# Tuning a nanobody against ribosomal protein bS16

The starting design is a 116-residue nanobody aimed at bS16, a protein of the bacterial small ribosomal subunit.

Target: MLTIRLSRIGKKKKPYYRVVVIERTRPRDGRVKEAVGTYDPLKKPAEIKLDAERIKHWIGLGAQPSDTVRSFLRQQKIA

Starting nanobody: EVKLVESGGGLVQPGGSLRLSCAASGSTSGLFIMGWYRQTPGKQRDLVADIYDDGYTIYGDSVKGRFTISRDNTKNTVYLQMNSLKPEDTAVYYCYGLFTNRGQYWGQGTQVTVSS

Predicted starting complex, target first:
Amino acid sequence: MLTIRLSRIGKKKKPYYRVVVIERTRPRDGRVKEAVGTYDPLKKPAEIKLDAERIKHWIGLGAQPSDTVRSFLRQQKIA
Amino acid sequence: EVKLVESGGGLVQPGGSLRLSCAASGSTSGLFIMGWYRQTPGKQRDLVADIYDDGYTIYGDSVKGRFTISRDNTKNTVYLQMNSLKPEDTAVYYCYGLFTNRGQYWGQGTQVTVSS
Repeated sequence: MLTIRLSRIGKKKKPYYRVVVIERTRPRDGRVKEAVGTYDPLKKPAEIKLDAERIKHWIGLGAQPSDTVRSFLRQQKIA
Repeated sequence: EVKLVESGGGLVQPGGSLRLSCAASGSTSGLFIMGWYRQTPGKQRDLVADIYDDGYTIYGDSVKGRFTISRDNTKNTVYLQMNSLKPEDTAVYYCYGLFTNRGQYWGQGTQVTVSS
């Protein structure tokens, strides 16, 4: 199952995220296909950076964005 | 595959209105986004309006409040109602579609000209 979701890469008490395209294999440790953005919730305002063309490419191949990524797409006016 | 066909473009005076249509035909399952982009010569395509599979809409800053995107799911057709047209709206308008598992598609474009 191909998905686009957040992957946390920050330290304790310093959250920072990549937005990744990942294929879930069994067990739960799927491989990242591509990093397509970042999310820094500690900035004011929170910083969302998305690679729109790559995200649209993967959706076209069947990747399913998480609810959070769908919200990010709308906030960034992606498409 | 999916084919997108635009219609409704033309010449209009400032302050006028036009309604664009884009019909999607072929295997249209998986519709995620349909919408409109516009391009003037020598510039990149700019977002005009998108409508998502759940009905959420997005507008470019320069057209918000003047343009309205809508969708007729029974005919796989999206519409762009363009009101209060200005010379700066002159461009080729392209229909765009993103379909899960099928990819991205562009229409051939329709010319909109707002006369000076």

Residues are numbered sequentially along each chain, not by an antibody scheme. All structures and outcomes here come from comparing computed models, and nothing is measured.

The nanobody sits across two target helices and their neighboring loops. In CDR1, Phe32 rests on the target's Ile59, Pro65, Arg70 and Leu73. CDR2 faces a basic patch, where its Asp53 and Asp54 form salt bridges with target Arg70 and Arg74. CDR3 hydrogen-bonds, backbone to backbone, with target Gly60. The binder's Ile33, Tyr37 and Asp50 gather around the target's last residue, Ala79.

Each step modifies the current lead, meaning the best design so far, and is judged against it.

## Step 1: I33L

Predicted binding after I33L is better than that of the starting design. This CDR1 position lies against target Ala79 with either side chain. Leucine moves the branch one carbon away from the backbone, which may give a more comfortable fit, though the contacts show no difference. I33L is carried forward.

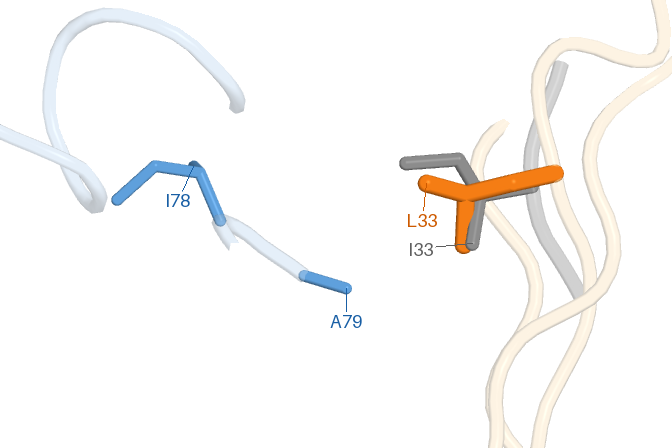
I33L beside target Ile78 and Ala79, with the old side chain gray, the new one orange and target residues blue. Dashes in these pictures mark polar contacts in a single prediction; a bond that most other predictions lack is treated as absent in the text.

## Step 2: Y52F and D54P

Y52F with D54P is a large predicted loss for binding. In the lead's CDR2, Tyr52 lies against target Arg74 and hydrogen-bonds to the Ile78 backbone, while Asp54 pairs with Arg74. The variant has no reliable pose. Phenylalanine lacks the hydroxyl, and proline removes the charge and constrains the loop, so either could be responsible. Both are dropped.

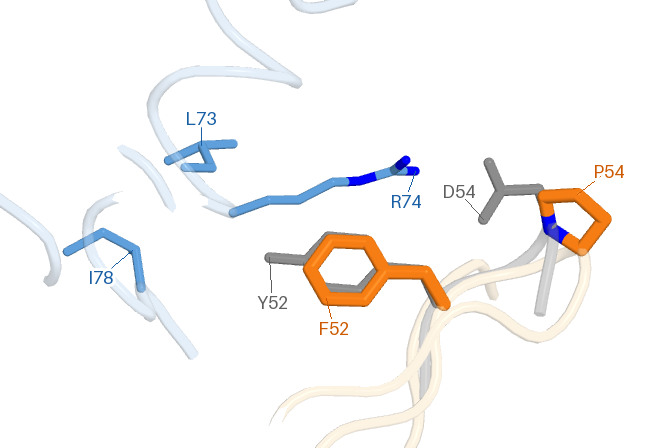
Y52F and D54P, overlaid on the lead's pose, near target Leu73, Arg74 and Ile78.

## Step 3: F99W and N101G

Consider F99W with N101G, which the model expects to improve binding. In CDR3, Trp99 only grazes target Ile59 and Gly60, as Phe99 did. Gly101 gives up asparagine's contact with target Gly62 but keeps the backbone hydrogen bond to Gly60 and adds one to Ile59. Glycine's flexibility may let the loop settle closer, although the two effects cannot be separated. Both join the lead.

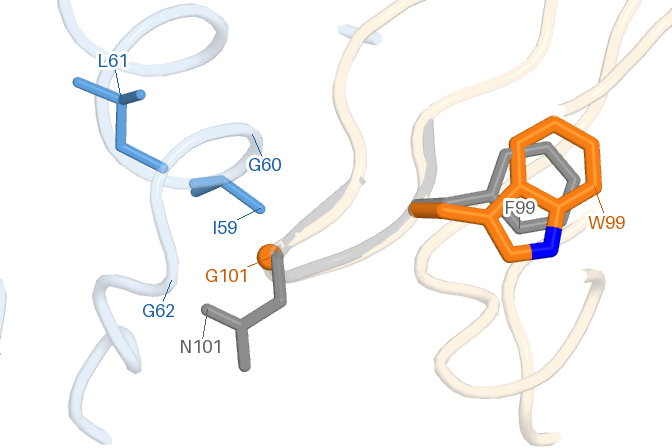
F99W and N101G with target Ile59, Gly60, Leu61 and Gly62.

## Step 4: Y52M and Y96Q

The Y52M/Y96Q variant is predicted to bind far worse. Met52 still touches target Arg74 but loses the hydrogen bond to Ile78. In CDR3, Gln96 gives up tyrosine's contact with target Ala79. Binder Tyr37 gains a hydrogen bond to target Lys56, while Phe32 loses target Arg70 and Ile58 loses target Arg74. Removing two aromatic rings plausibly loosens the fit. The lead stands.

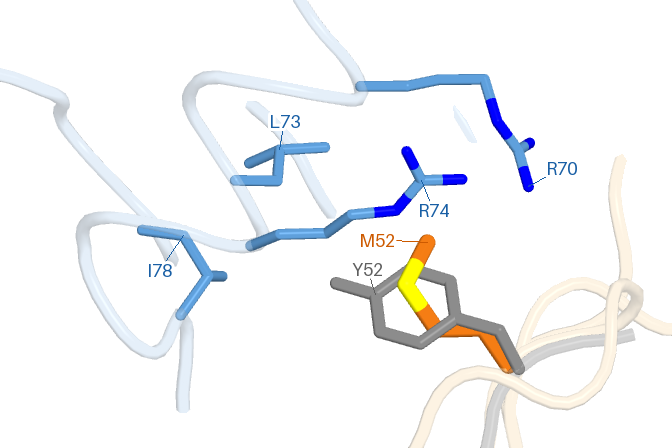
Y52M among target Arg70, Leu73, Arg74 and Ile78.

## Step 5: Y96Q and L98W

Given Y96Q and L98W, the model expects greatly diminished binding. The lead's Tyr96 touches target Ala79, and Leu98, also in CDR3, sits against target Lys56 and Ile59. The variant cannot be placed with confidence. Tryptophan may be too bulky here, but Y96Q appears in this loss and the previous one, so it is equally suspect. Neither is kept.

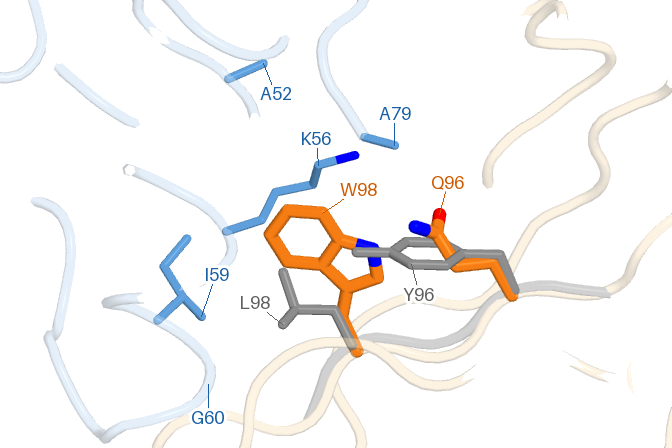
Y96Q and L98W, superposed on the lead's pose, with target Ala52, Lys56, Ile59, Gly60 and Ala79.

## Step 6: I58N and Q104S

After I58N and Q104S, computed binding is worse than the current lead's. In CDR2, Ile58 spans target Arg74 and Lys77, whereas Asn58 reaches only Lys77. In CDR3, Ser104 loses glutamine's contact with target Lys56, which binder Tyr96 now touches. Arginine and lysine have long hydrocarbon stems, and these smaller polar replacements probably cover them less well. The pair is discarded.

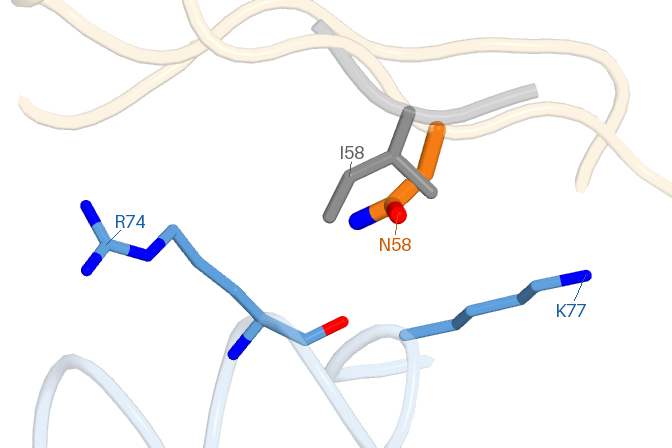
I58N next to target Arg74 and Lys77.

## Step 7: L31F

L31F is a large loss for binding in the prediction. Neither leucine nor phenylalanine makes a steady target contact from this CDR1 position, so the contacts do not explain it. One possibility is that the ring disturbs the loop that presents the neighboring Phe32. Leu31 stays.

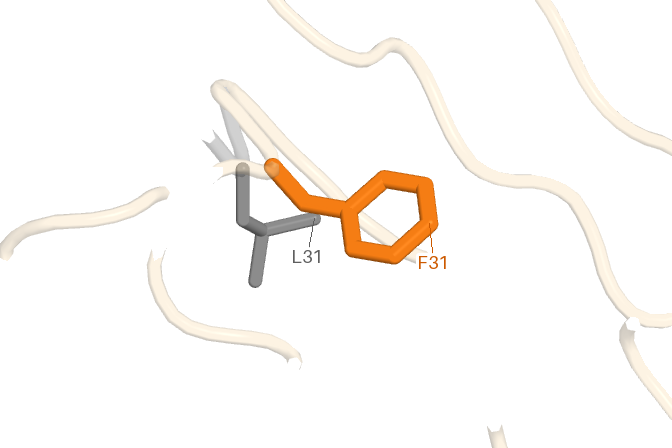
L31F, with no target residue close enough to be drawn.

## Step 8: Y52R and Y59N

Take Y52R with Y59N, which sharply worsens predicted binding. The lead's Tyr52 engages target Arg74 and Ile78, and the backbone of its CDR2 neighbor Tyr59 hydrogen-bonds to target Lys77. No dependable pose emerges. Arg52 would put positive charge beside target Arg74, and like the earlier replacements it lacks tyrosine's hydroxyl. Y59N may contribute too. The lead is unchanged.

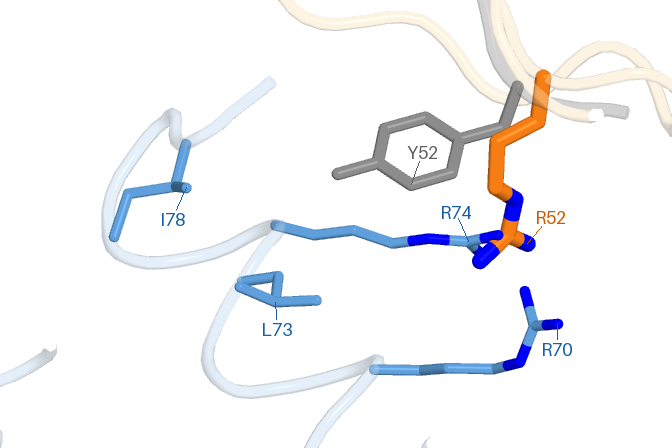
Y52R, laid onto the lead's pose, with target Arg70, Leu73, Arg74 and Ile78.

## Step 9: L33F and G101D

The L33F/G101D variant probably binds better, according to the model. Phe33 keeps target Ala79 and also reaches Lys56. Asp101 retains the backbone bonds to target Ile59 and Gly60 and adds contact with Gly62, without forming a salt bridge.

The surroundings shift as well. Framework Tyr37 hydrogen-bonds to the target's Ala79 backbone, framework Leu47 touches that same residue, and Tyr96 hydrogen-bonds to target Lys56. Three binder contacts disappear: Ile58 with target Arg74, Tyr59 with target Lys77, and Gln104 with target Lys56. A closer fit around Ala79 and Lys56 may outweigh these, but neither substitution can take sole credit. Both are carried forward.

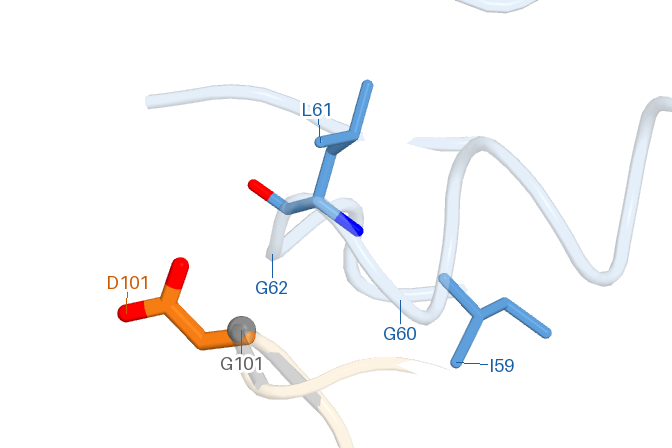
G101D alongside target Ile59, Gly60, Leu61 and Gly62.

## Step 10: I58V

With I58V, the model expects much weaker binding. Valine is just one carbon smaller and still touches target Lys77, and the binder's Tyr59 even regains its backbone bond to that lysine. However, Phe33 loses target Lys56 and Leu47 loses target Ala79. This suggests that Ile58 helps set how the whole nanobody sits. Isoleucine is retained.

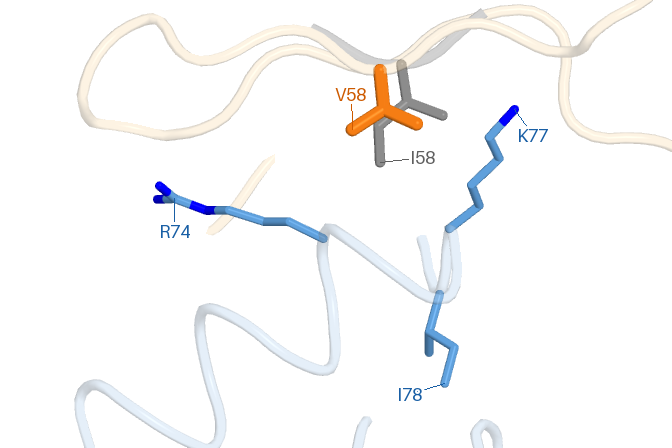
I58V near target Arg74, Lys77 and Ile78.

## Step 11: F32K and T100H

Modelled binding after F32K and T100H is far below the current lead's. Phe32 normally covers target Ile59, Pro65, Arg70 and Leu73, while Thr100 in CDR3 touches target Gly62. The variant's pose is uncertain. Lysine would bring positive charge onto a largely hydrophobic patch beside an arginine, an obvious concern, though the bulkier His100 could also interfere. Both are set aside.

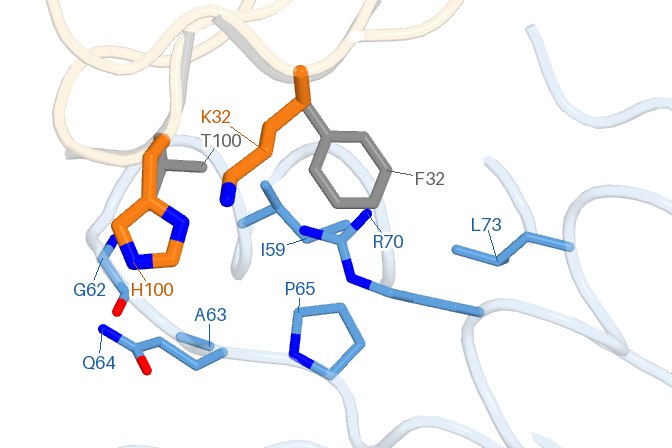
F32K and T100H, overlaid on the lead's pose, with target Ile59, Gly62, Ala63, Gln64, Pro65, Arg70 and Leu73.

## Step 12: W99S and D101T

W99S with D101T comes out as a heavy loss for predicted binding. Trp99 makes only glancing contact with the target, and Asp101 bonds through its backbone, yet the variant finds no convincing pose. Losing the large ring or adding a β-branched threonine might change the CDR3 shape those bonds require. The lead keeps both residues.

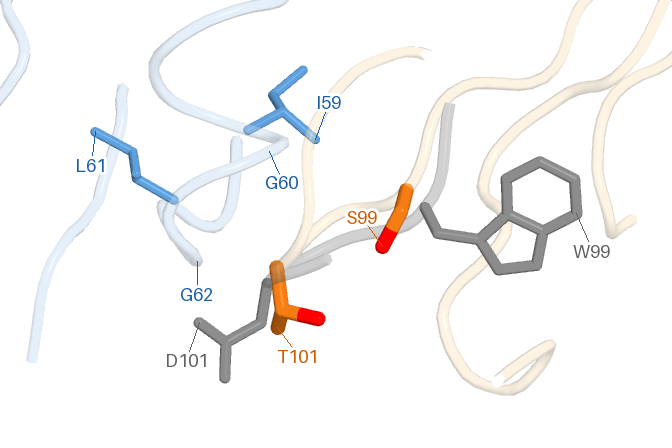
W99S and D101T, superposed on the lead's pose, near target Ile59, Gly60, Leu61 and Gly62.

## Step 13: F33I and D101N

Now consider F33I with D101N, which is expected to worsen binding greatly. Both restore starting residues. Ile33 touches target Ala79 but not Lys56, and Asn101 keeps target Gly60 and Gly62 but loses the bond to Ile59. Binder Ile58 regains target Arg74, while Leu47 loses target Ala79, Tyr96 its bond to target Lys56, and Thr100 target Gly62. Much of step 9's arrangement is undone, which likely explains the drop. Neither reversion is adopted.

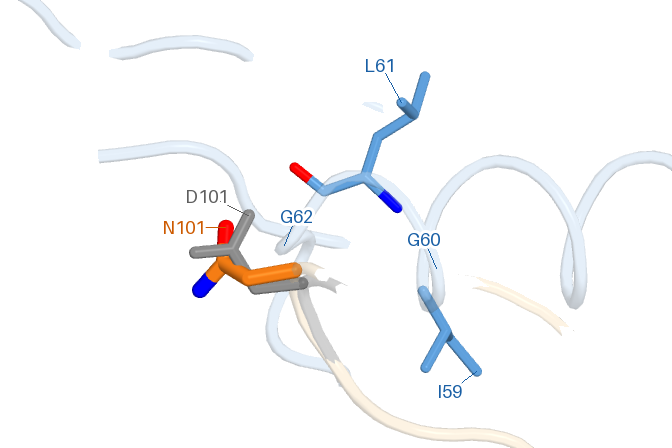
D101N with target Ile59, Gly60, Leu61 and Gly62.

## Step 14: Y56R and D101N

The Y56R/D101N variant binds far worse, going by the prediction. The lead's Tyr56, in CDR2, lies against target Arg74, and an arginine there would swap a ring for a potentially repulsive charge. There is no trustworthy pose to check this against, and D101N also featured in the previous loss. The lead stays.

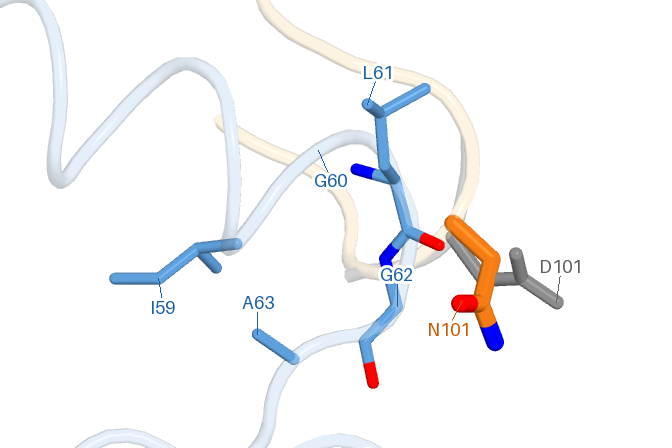
D101N, laid onto the lead's pose, beside target Ile59, Gly60, Leu61, Gly62 and Ala63.

## Step 15: I58G and G103S

Given I58G and G103S, expected binding is severely diminished. Gly58 removes the side chain that meets target Lys77, and Ser103 adds one where the CDR3 backbone bonds to target Gly60. The model cannot settle on a pose. The result fits the earlier sensitivity of position 58, although serine may also strain the loop. Both are dropped.

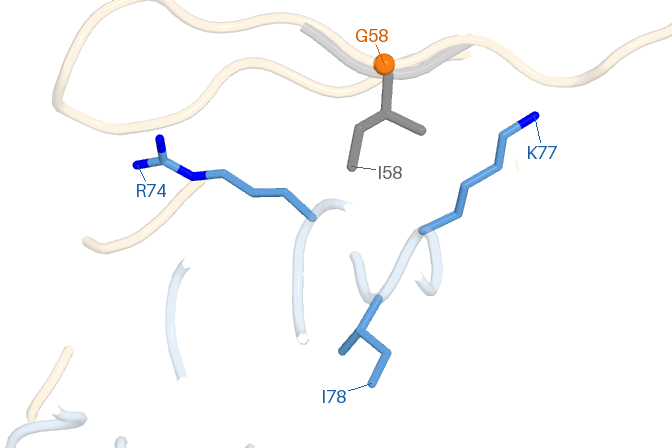
I58G, overlaid on the lead's pose, with target Arg74, Lys77 and Ile78.

## Step 16: Y59L and D101M

Binding after Y59L and D101M is predicted to be worse than the current lead's. The binder's Tyr59 has no steady contact by now, and Leu59 only brushes target Lys77. Met101 keeps target Gly60 and Gly62 but loses the backbone bond to Ile59, and Thr100 slips off Gly62. A less snug CDR3 is a reasonable inference, though Y59L may share the cost. Neither is kept.

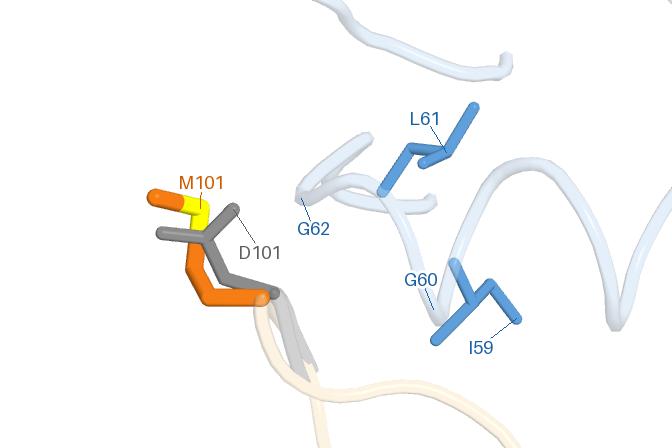
D101M next to target Ile59, Gly60, Leu61 and Gly62.

## The resulting design

The best design overall is the lead from step 9, which differs from the start by I33F, F99W and N101D. Its modelled interface is confident, and its predicted binding is far better than the starting design's.

Final nanobody: EVKLVESGGGLVQPGGSLRLSCAASGSTSGLFFMGWYRQTPGKQRDLVADIYDDGYTIYGDSVKGRFTISRDNTKNTVYLQMNSLKPEDTAVYYCYGLWTDRGQYWGQGTQVTVSS

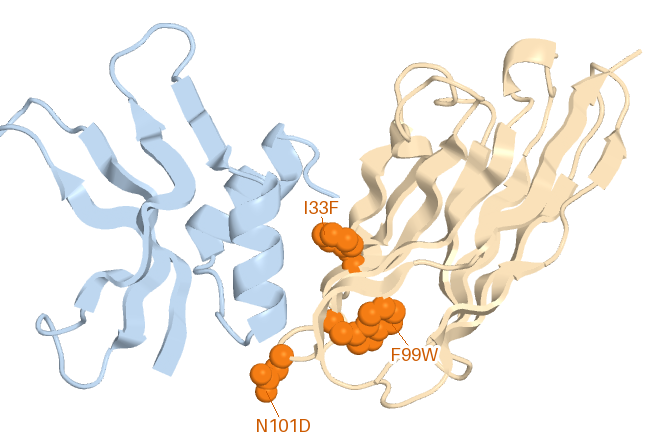
The whole final complex, with the target pale blue, the binder pale orange and side chains that differ from the start as orange spheres.

## What this target wants from a binder

The predictions favor aromatic and hydrophobic cover on the target's helices and tail. Binder Phe32 covers the patch around target Ile59 and Leu73. Phe33 spans target Lys56 and Ala79, supported by Tyr96 and Leu98 at Lys56 and by Tyr37 and Leu47 at Ala79.

Opposite target Arg70, Arg74 and Lys77, they favor acids at binder positions 53 and 54, tyrosines at 52 and 56, and isoleucine at 58. Along target Ile59 to Gly62, they favor a CDR3 whose residues 101 to 103 offer backbone hydrogen bonds. The glycine and aspartate versions of position 101 reach both Ile59 and Gly60, in designs that also carry Trp99.

The predictions argue against adding positive charge near the target's arginines, replacing Tyr52 or Tyr96, and shrinking Ile58. Much of that evidence comes from paired substitutions, so individual assignments are tentative. Even a position without target contact deserves care, as the large predicted loss from L31F shows.